# Shaping a minibinder against acetoacetate decarboxylase

The target is a bacterial acetoacetate decarboxylase, or possibly one domain of it. Its binding site consists mostly of β-strands, with contributions from loops and helices.

Target sequence: MPLEPLRALPGYGLVALTFFSYSVCDNDPYDEVSVAVVIRRPGATGSHAFELIDSMRRRSFFAHVLALPVTTEITRVRGVRGYQLPKRLADIDVNLGAVANARIAGPGGRPDLSLSVPMPGLTHVASQSHMGTSTMINRIDGEWHQTWVQTNALSFAQRLLPRNVELVRHGGPLSQLLDGLGASALLRLDVVKDAQRVLNLPTPLKAFDEPGKQR

Starting minibinder, 68 residues long: MRYIAEVVEDENGEFWLRVTSDEGEVLLFKIPEEQAEEYREMTGGEPVEVYVSAPPGNDILSAIFLFS

The two are predicted to dock like this:
């Protein structure tokens, strides 16, 4: 089944550059960067715009991960062996202080990409008040799999057409990936502090879904 | 610490992923009915082990770009 980008603004797909700072179950903290394309639900037909609106209302999106650098070897191995995600080792720094600041270094320690913005005002909510689901669709051993990630955001900000965001692309691997996609206008910024997240094990897409069964 | 997850339905017919730790911590994530149905089929209705990350220091900064 070929993956199709969700092109809800006619002619334009959506690519997310996301920096994570994690505490994990085994107490090995690490940082991670994801470059992922928002895709249509596998087997979807009909309007891209309606699918985007519905996804926003449900806070449920499908994505294809193109790159997933991480700071620790143990996390890289777990991701590659268990999920066959495109993880590689990189120096990553994420700091959500008065300035929300994140960066990743390329080979040889040279800068690749950095993102900074004055920290937006956060909305603070009780658990379960702002929840989302991401469904990652990637190949494992040549077969399509899905992986669900559920998130409760406890403190968050969401900004359309944000101002004062500085993205610097220095020509390293992630910079080149964004350039190769033709990534251009910044549409949206999301900040979450103190998230609760569940990463489910991947399941075969073919084992659960024939074309036309998924909605 | 180990976490298990299972699908539960509330009194309003809405579906949740209930995640429980060995130490009795419970987390709830609202999920779409479609995901709940797939989860039950995949697991045979049995709890399964999952990975959890939670505060403190679980932070996200995301920028979404248009591409053509």
């Amino acid at each position: 089944m070929p993956l199709e980008p969700l092109r809800a603004l006619p002619g334009y797909g959506l690519v997310a550059l996301t920096f994570f700072s994690y505490s994990v179950c085994d107490n090995d903290p690490y940082d991670e960067v994801s470059v992922a394309v928002v895709i249509r639900r596998p087997g979807a037909t009909g309007s891209h715009a309606f699918e985007l609106i519905d996804s926003m209302r449900r806070r449920s999106f499908f994505a294809h991960v193109l790159a997933l650098p991480v700071t620790t070897e143990i996390t890289r191995v777990r991701g590659v062996r268990g999920y066959q995600l495109p993880k590689r080792l990189a120096d990553i720094d994420v700091n959500l202080g008065a300035v929300a600041n994140a960066r990743i270094a390329g080979p040889g320690g040279r800068p690749d990409l950095s993102l900074s913005v004055p920290m937006p005002g956060l909305t603070h909510v009780a658990s379960q008040s702002h929840m989302g689901t991401s469904t990652m669709i990637n190949r494992i051993d040549g077969e399509w799999h899905q992986t669900w990630v559920q998130t409760n955001a406890l403190s968050f900000a969401q900004r359309l057409l944000p101002r004062n965001v500085e993205l610097v692309r220095h020509g390293g691997p992630l910079s080149q990936l964004l350039d190769g996609l033709g990534a251009s206008a910044l549409l949206r910024l999301d900040v979450v502090k103190d998230a609760q997240r569940v990463l489910n094990l991947p399941t075969p897409l073919k084992a659960f879904d024939e074309p036309g069964k998924q909605r | 610490m180990r976490y298990i997850a299972e699908v539960v339905e509330d009194e309003n017919g809405e579906f949740w992923l209930r995640v429980t730790s060995d130490e009795g911590e419970v987390l709830l994530f609202k999920i779409p009915e479609e995901q709940a149905e797939e989860y039950r089929e995949m697991t045979g209705g049995e709890p399964v082990e999952v990975y959890v990350s939670a505060p403190p220091g679980n932070d996200i900064l995301s920028a979404i770009f248009l591409f053509s």

All structures and changes in binding described here are computed rather than measured. Each variant is made from the best design so far and compared with it. Edits always refer to binder residues.

## The helix and other contacts of the binder's body

What does E34D do in the binder's helix?

Result: A predicted gain, and the edit is carried forward. The glutamate has no lasting contact with the target, whereas the aspartate forms a salt bridge with target R58. Both are negatively charged, so the shorter side chain probably positions that charge better.

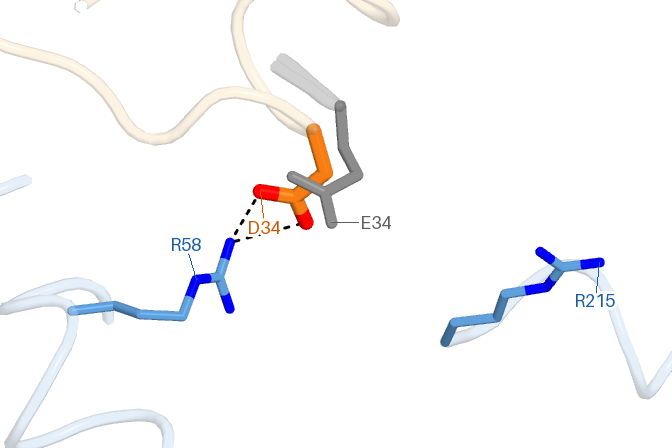
E34D with target R58 and R215, showing the old side chain in gray, the new one in orange and target residues in blue. These views use one predicted model apiece and draw its polar contacts as dashes; the text counts only contacts that most of the models share.

How does A54P fare in the loop after the binder's fourth strand?

Result: The variant is a poorer predicted binder. Alanine grazes target V24, A195 and Q196. Proline settles against V24, but binder P56 loses its contact there, and binder L28 loses a backbone hydrogen bond to target N152. The rigid ring may constrain the loop unfavorably.

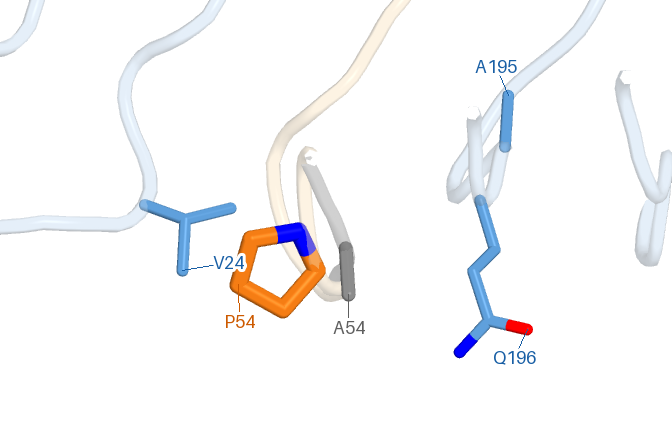
A54P with target V24, A195 and Q196.

What follows from L17F + E38N, in the second strand and the helix?

Result: The modelled interface deteriorates. Phenylalanine rests against target W148, Q150 and V198, where leucine makes only glancing contacts. Asparagine, however, gives up the glutamate's hydrogen bond to target Q146 and its contact with W148. That may outweigh the added packing, though the two edits cannot be separated.

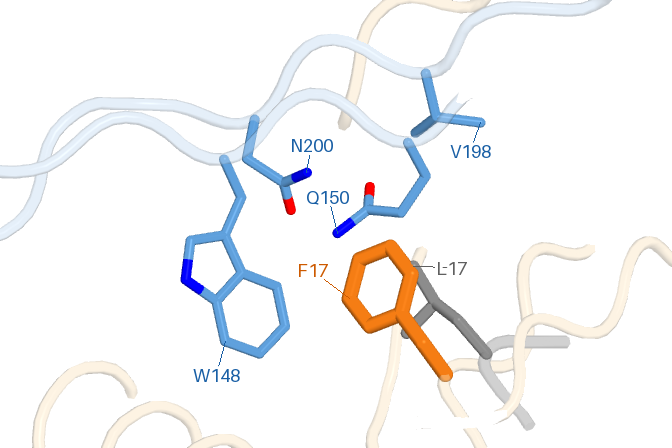
L17F with target W148, Q150, V198 and N200.

## The fifth strand

What happens with D59I + S62E, in the binder strand that pairs with target strands on both sides?

Result: The calculation favors the pair, and both edits stay. Isoleucine keeps the backbone pairing with target S21 and the contact with L96, adds packing against S21, and removes a negative charge near target D194. Glutamate preserves serine's hydrogen bond to target T18 and reaches A16, despite lying near the like-charged D190. Reduced repulsion at position 59 is a plausible cause, but neither edit is tested alone.

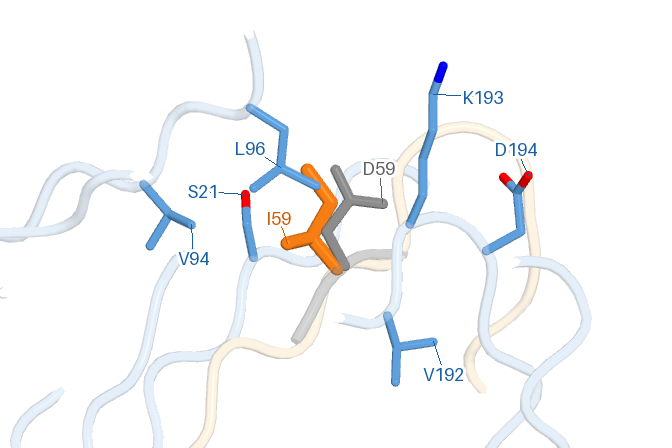
D59I with target S21, V94, L96, V192, K193 and D194.

How does D34I + I64V, in the helix and fifth strand, compare?

Result: A large predicted loss. Valine retains isoleucine's contacts with target L14, A16 and R188, along with the backbone pairing. Position 34 loses its salt bridge to target R58, which makes it the likelier cause, although the smaller valine could contribute.

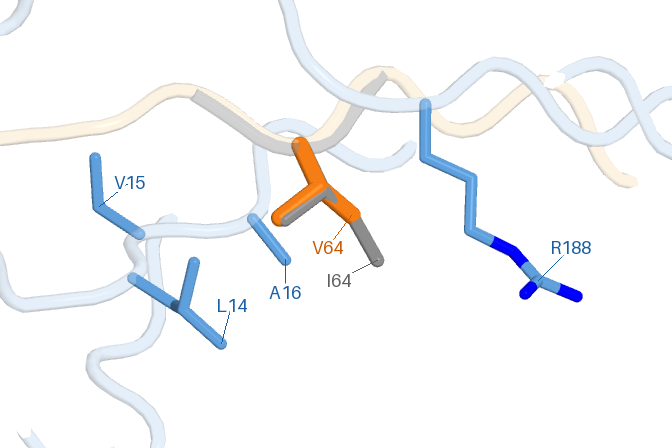
I64V with target L14, V15, A16 and R188.

What does F67Y do near the end of the fifth strand?

Result: This edit is disfavored by the calculation. Tyrosine keeps phenylalanine's contacts with target G13, L14, V15, V37 and L181, but loses P5. Its hydroxyl may be poorly suited to these largely nonpolar surroundings.

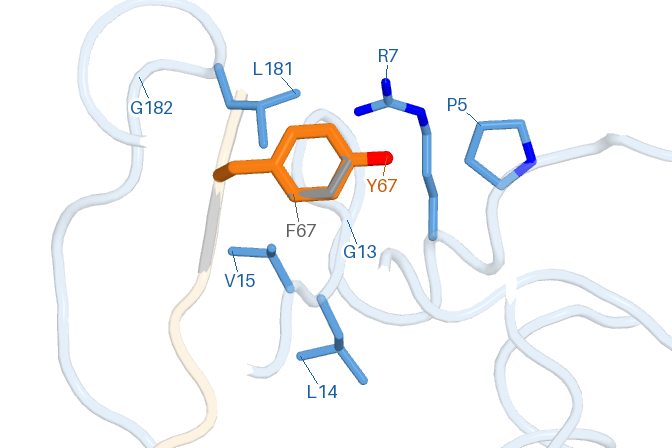
F67Y with target P5, R7, G13, L14, V15, L181 and G182.

## The first strand and the helix

What is the effect of Y3V in the first strand?

Result: The modelled interface deteriorates sharply. Tyrosine only brushes target D26, and valine has no stable partner, so local contacts hardly explain the size of the change. Elsewhere, binder E41 loses a salt bridge to target K206, and binder G57 loses backbone pairing with target S23. The ring may help support the binder's fold.

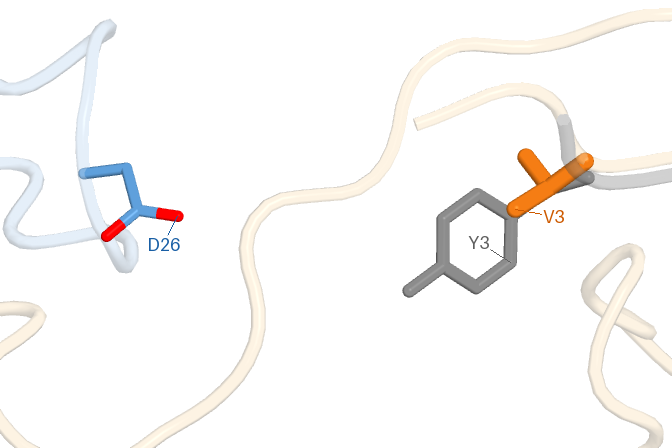
Y3V with target D26.

How does M42V in the helix turn out?

Result: The variant is a better predicted binder and becomes the best design so far. Methionine touches target W148 and T203, while valine keeps only T203. Meanwhile, binder Q35 gains a hydrogen bond to target Q150, and binder K30 meets target M131. A compact side chain may let the surrounding surface settle more closely.

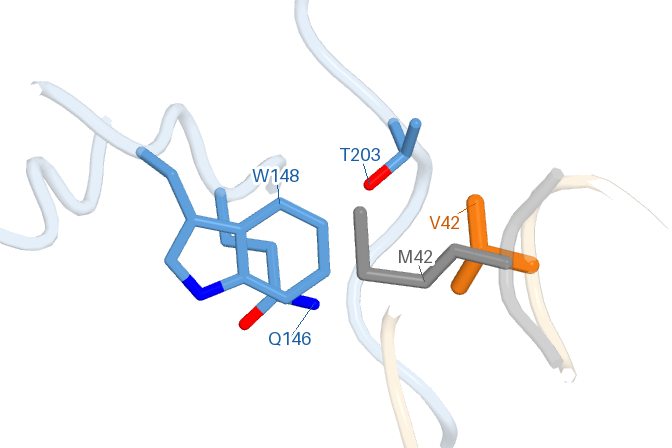
M42V with target Q146, W148 and T203.

## Loops and strand side chains

What comes of P32S + E62D, in the loop before the helix and in the fifth strand?

Result: The calculation strongly disfavors the pair. Serine loses proline's contact with target R58. Aspartate keeps the hydrogen bond to target T18 and remains near the negative D190, but no longer reaches A16. Either loss of packing could matter, as could a more flexible loop.

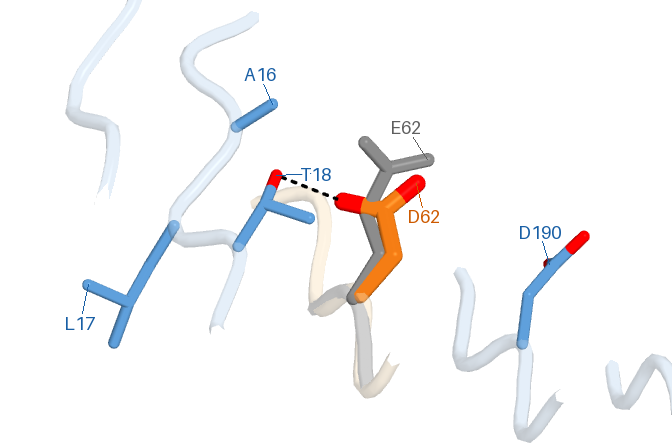
E62D with target A16, L17, T18 and D190.

What about A54F, in the loop after the fourth strand?

Result: The predicted loss is large. Alanine's light contacts give way to a backbone hydrogen bond with target V24, but binder L28, F29 and Y39 lose contacts with target N152, R197 and N200, respectively. Taken with A54P, this suggests that a small residue without a ring best preserves the wider fit.

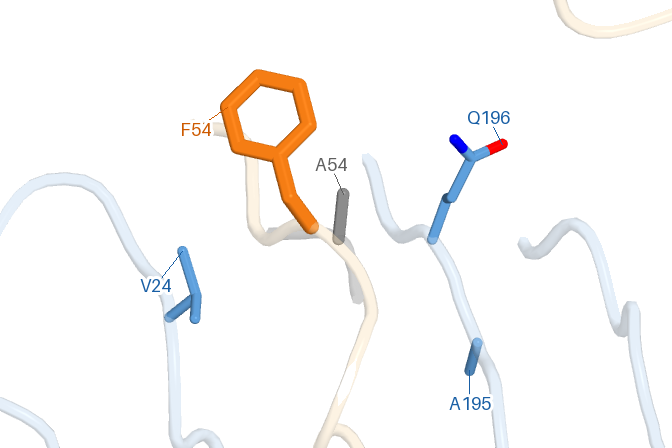
A54F with target V24, A195 and Q196.

How does I64Y affect the fifth strand?

Result: Predicted binding is about the same, so isoleucine stays. Tyrosine trades contact with target L14 for V38 while keeping A16, R188 and the backbone pairing. The position appears to have room for either side chain.

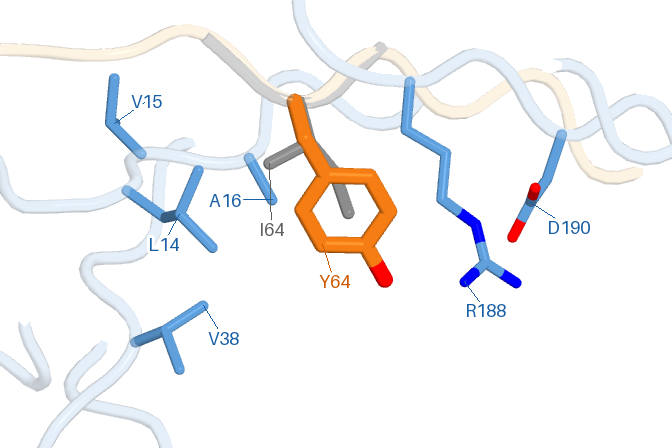
I64Y with target L14, V15, A16, V38, R188 and D190.

And F65S, one residue along?

Result: The calculation shows little difference, and phenylalanine is retained. Serine loses the ring's contacts with target L17, L167 and L186 but keeps the backbone hydrogen bond to V15. Strand pairing may matter more here than the side chain does.

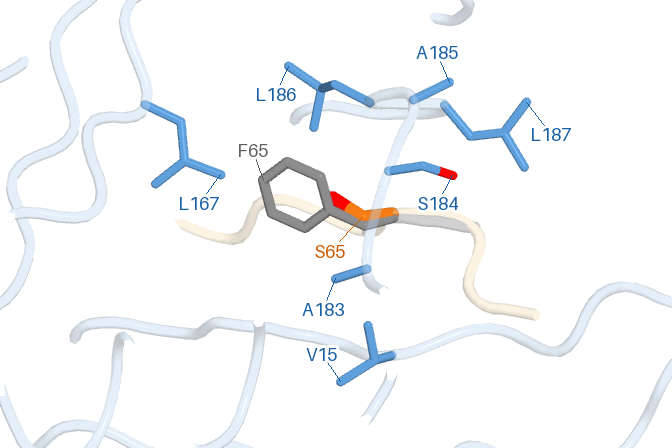
F65S with target V15, L167 and A183 through L187.

## Around the binder's body

What does D34K + E49T do, in the helix and the loop that follows it?

Result: This variant is a much poorer predicted binder. Position 49 only skims target L201 with either residue. Lysine at 34 removes the salt bridge and carries the same charge as target R58. Both variants that replace D34 thus point to the value of an acid there, though each includes a second edit.

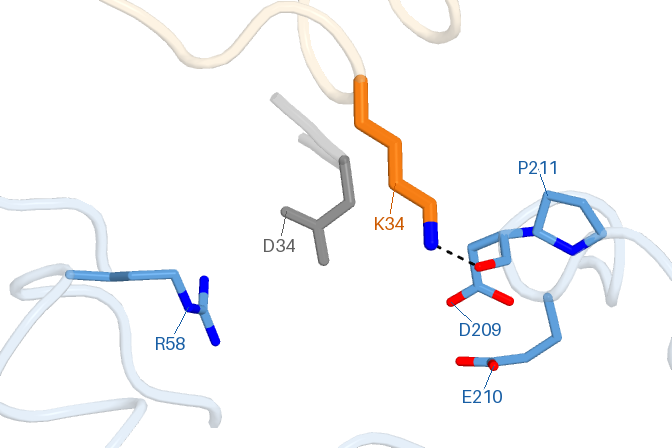
D34K with target R58, D209, E210 and P211.

How does S53K fare in the fourth strand?

Result: Modelled binding is essentially unchanged, and the edit is not kept. Lysine preserves serine's contact with target Y22 and its backbone pairing with R197, and adds packing and a hydrogen bond to target Y30. Binder F29 loses contact with target R197, which may offset the additions.

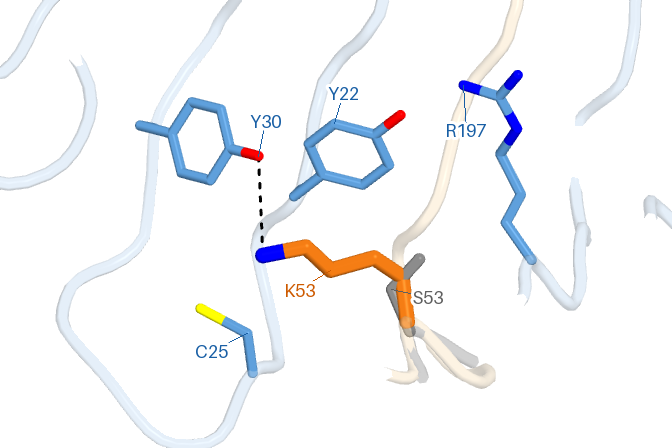
S53K with target Y22, C25, Y30 and R197.

What happens with L28G + E38P, in the third strand and the helix?

Result: A predicted loss. Glycine maintains leucine's backbone hydrogen bond to target N152. Proline loses the glutamate's hydrogen bond to target Q146 and most of its contact with W148, echoing E38N. Glycine can also loosen a strand and proline can distort a helix, so either edit may be responsible.

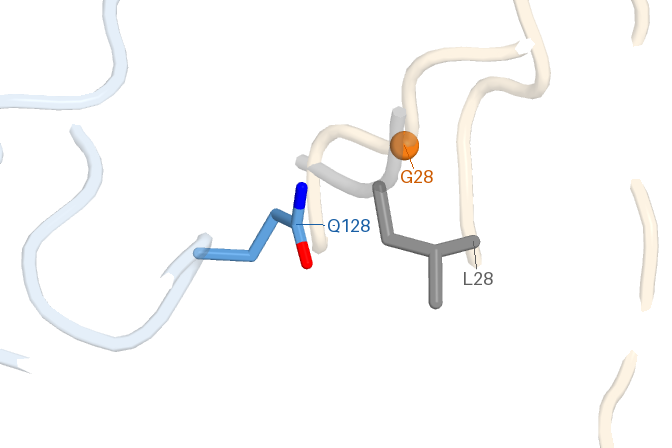
L28G with target Q128.

What is the effect of M1Q at the binder's N-terminus?

Result: The modelled interface deteriorates markedly. Methionine makes only faint contact with target D26, and glutamine makes none that persists. Binder Q35 loses its hydrogen bond to target Q150, but the contacts do not account for so large an effect.

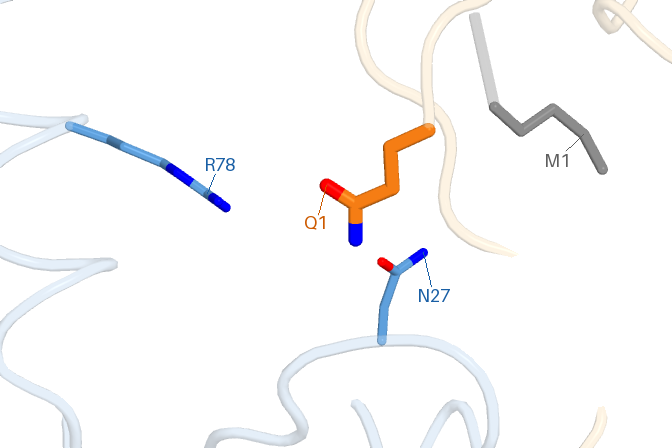
M1Q with target N27 and R78, with the old binder overlaid on the new pose.

## The whole interface

The overall best design carries E34D + M42V + D59I + S62E. It is a far better predicted binder than the start, and its interface is modelled with confidence.

Final sequence: MRYIAEVVEDENGEFWLRVTSDEGEVLLFKIPEDQAEEYREVTGGEPVEVYVSAPPGNIILEAIFLFS

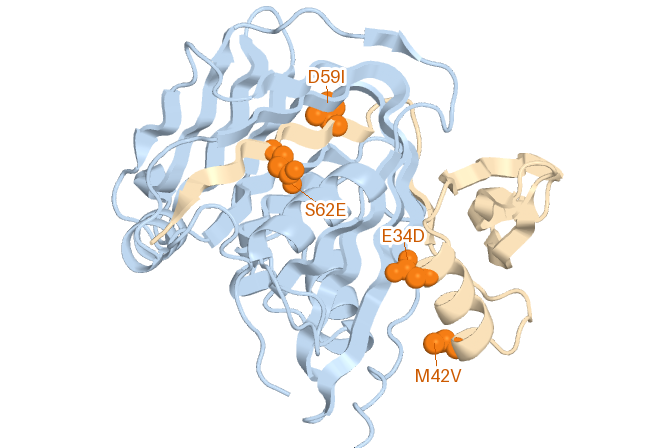
The final complex, with the target in pale blue, the binder in pale orange and side chains that differ from the start as orange spheres.

The predictions favor a binder that pairs its backbone with the target's strands, through positions 51 and 53 and along 57 to 67. On the fifth strand, they favor nonpolar I59 together with the long, hydrogen-bonding E62, and phenylalanine over tyrosine at 67. Positions 64 and 65 are more tolerant, accepting tyrosine and serine, respectively. Binder F29, Y39, I60, L61 and L66 supply further aromatic and aliphatic packing, though no variant tests them.

In the helix, the predictions favor a short acid at 34 facing target R58 and a compact valine at 42. Paired edits also suggest keeping binder P32 against target R58, and binder E38 against target Q146 and W148. The changes to avoid, by these calculations, are proline or phenylalanine at 54, M1Q, Y3V and probably any loss of the negative charge at 34. Even residues that scarcely reach the target can matter to predicted binding.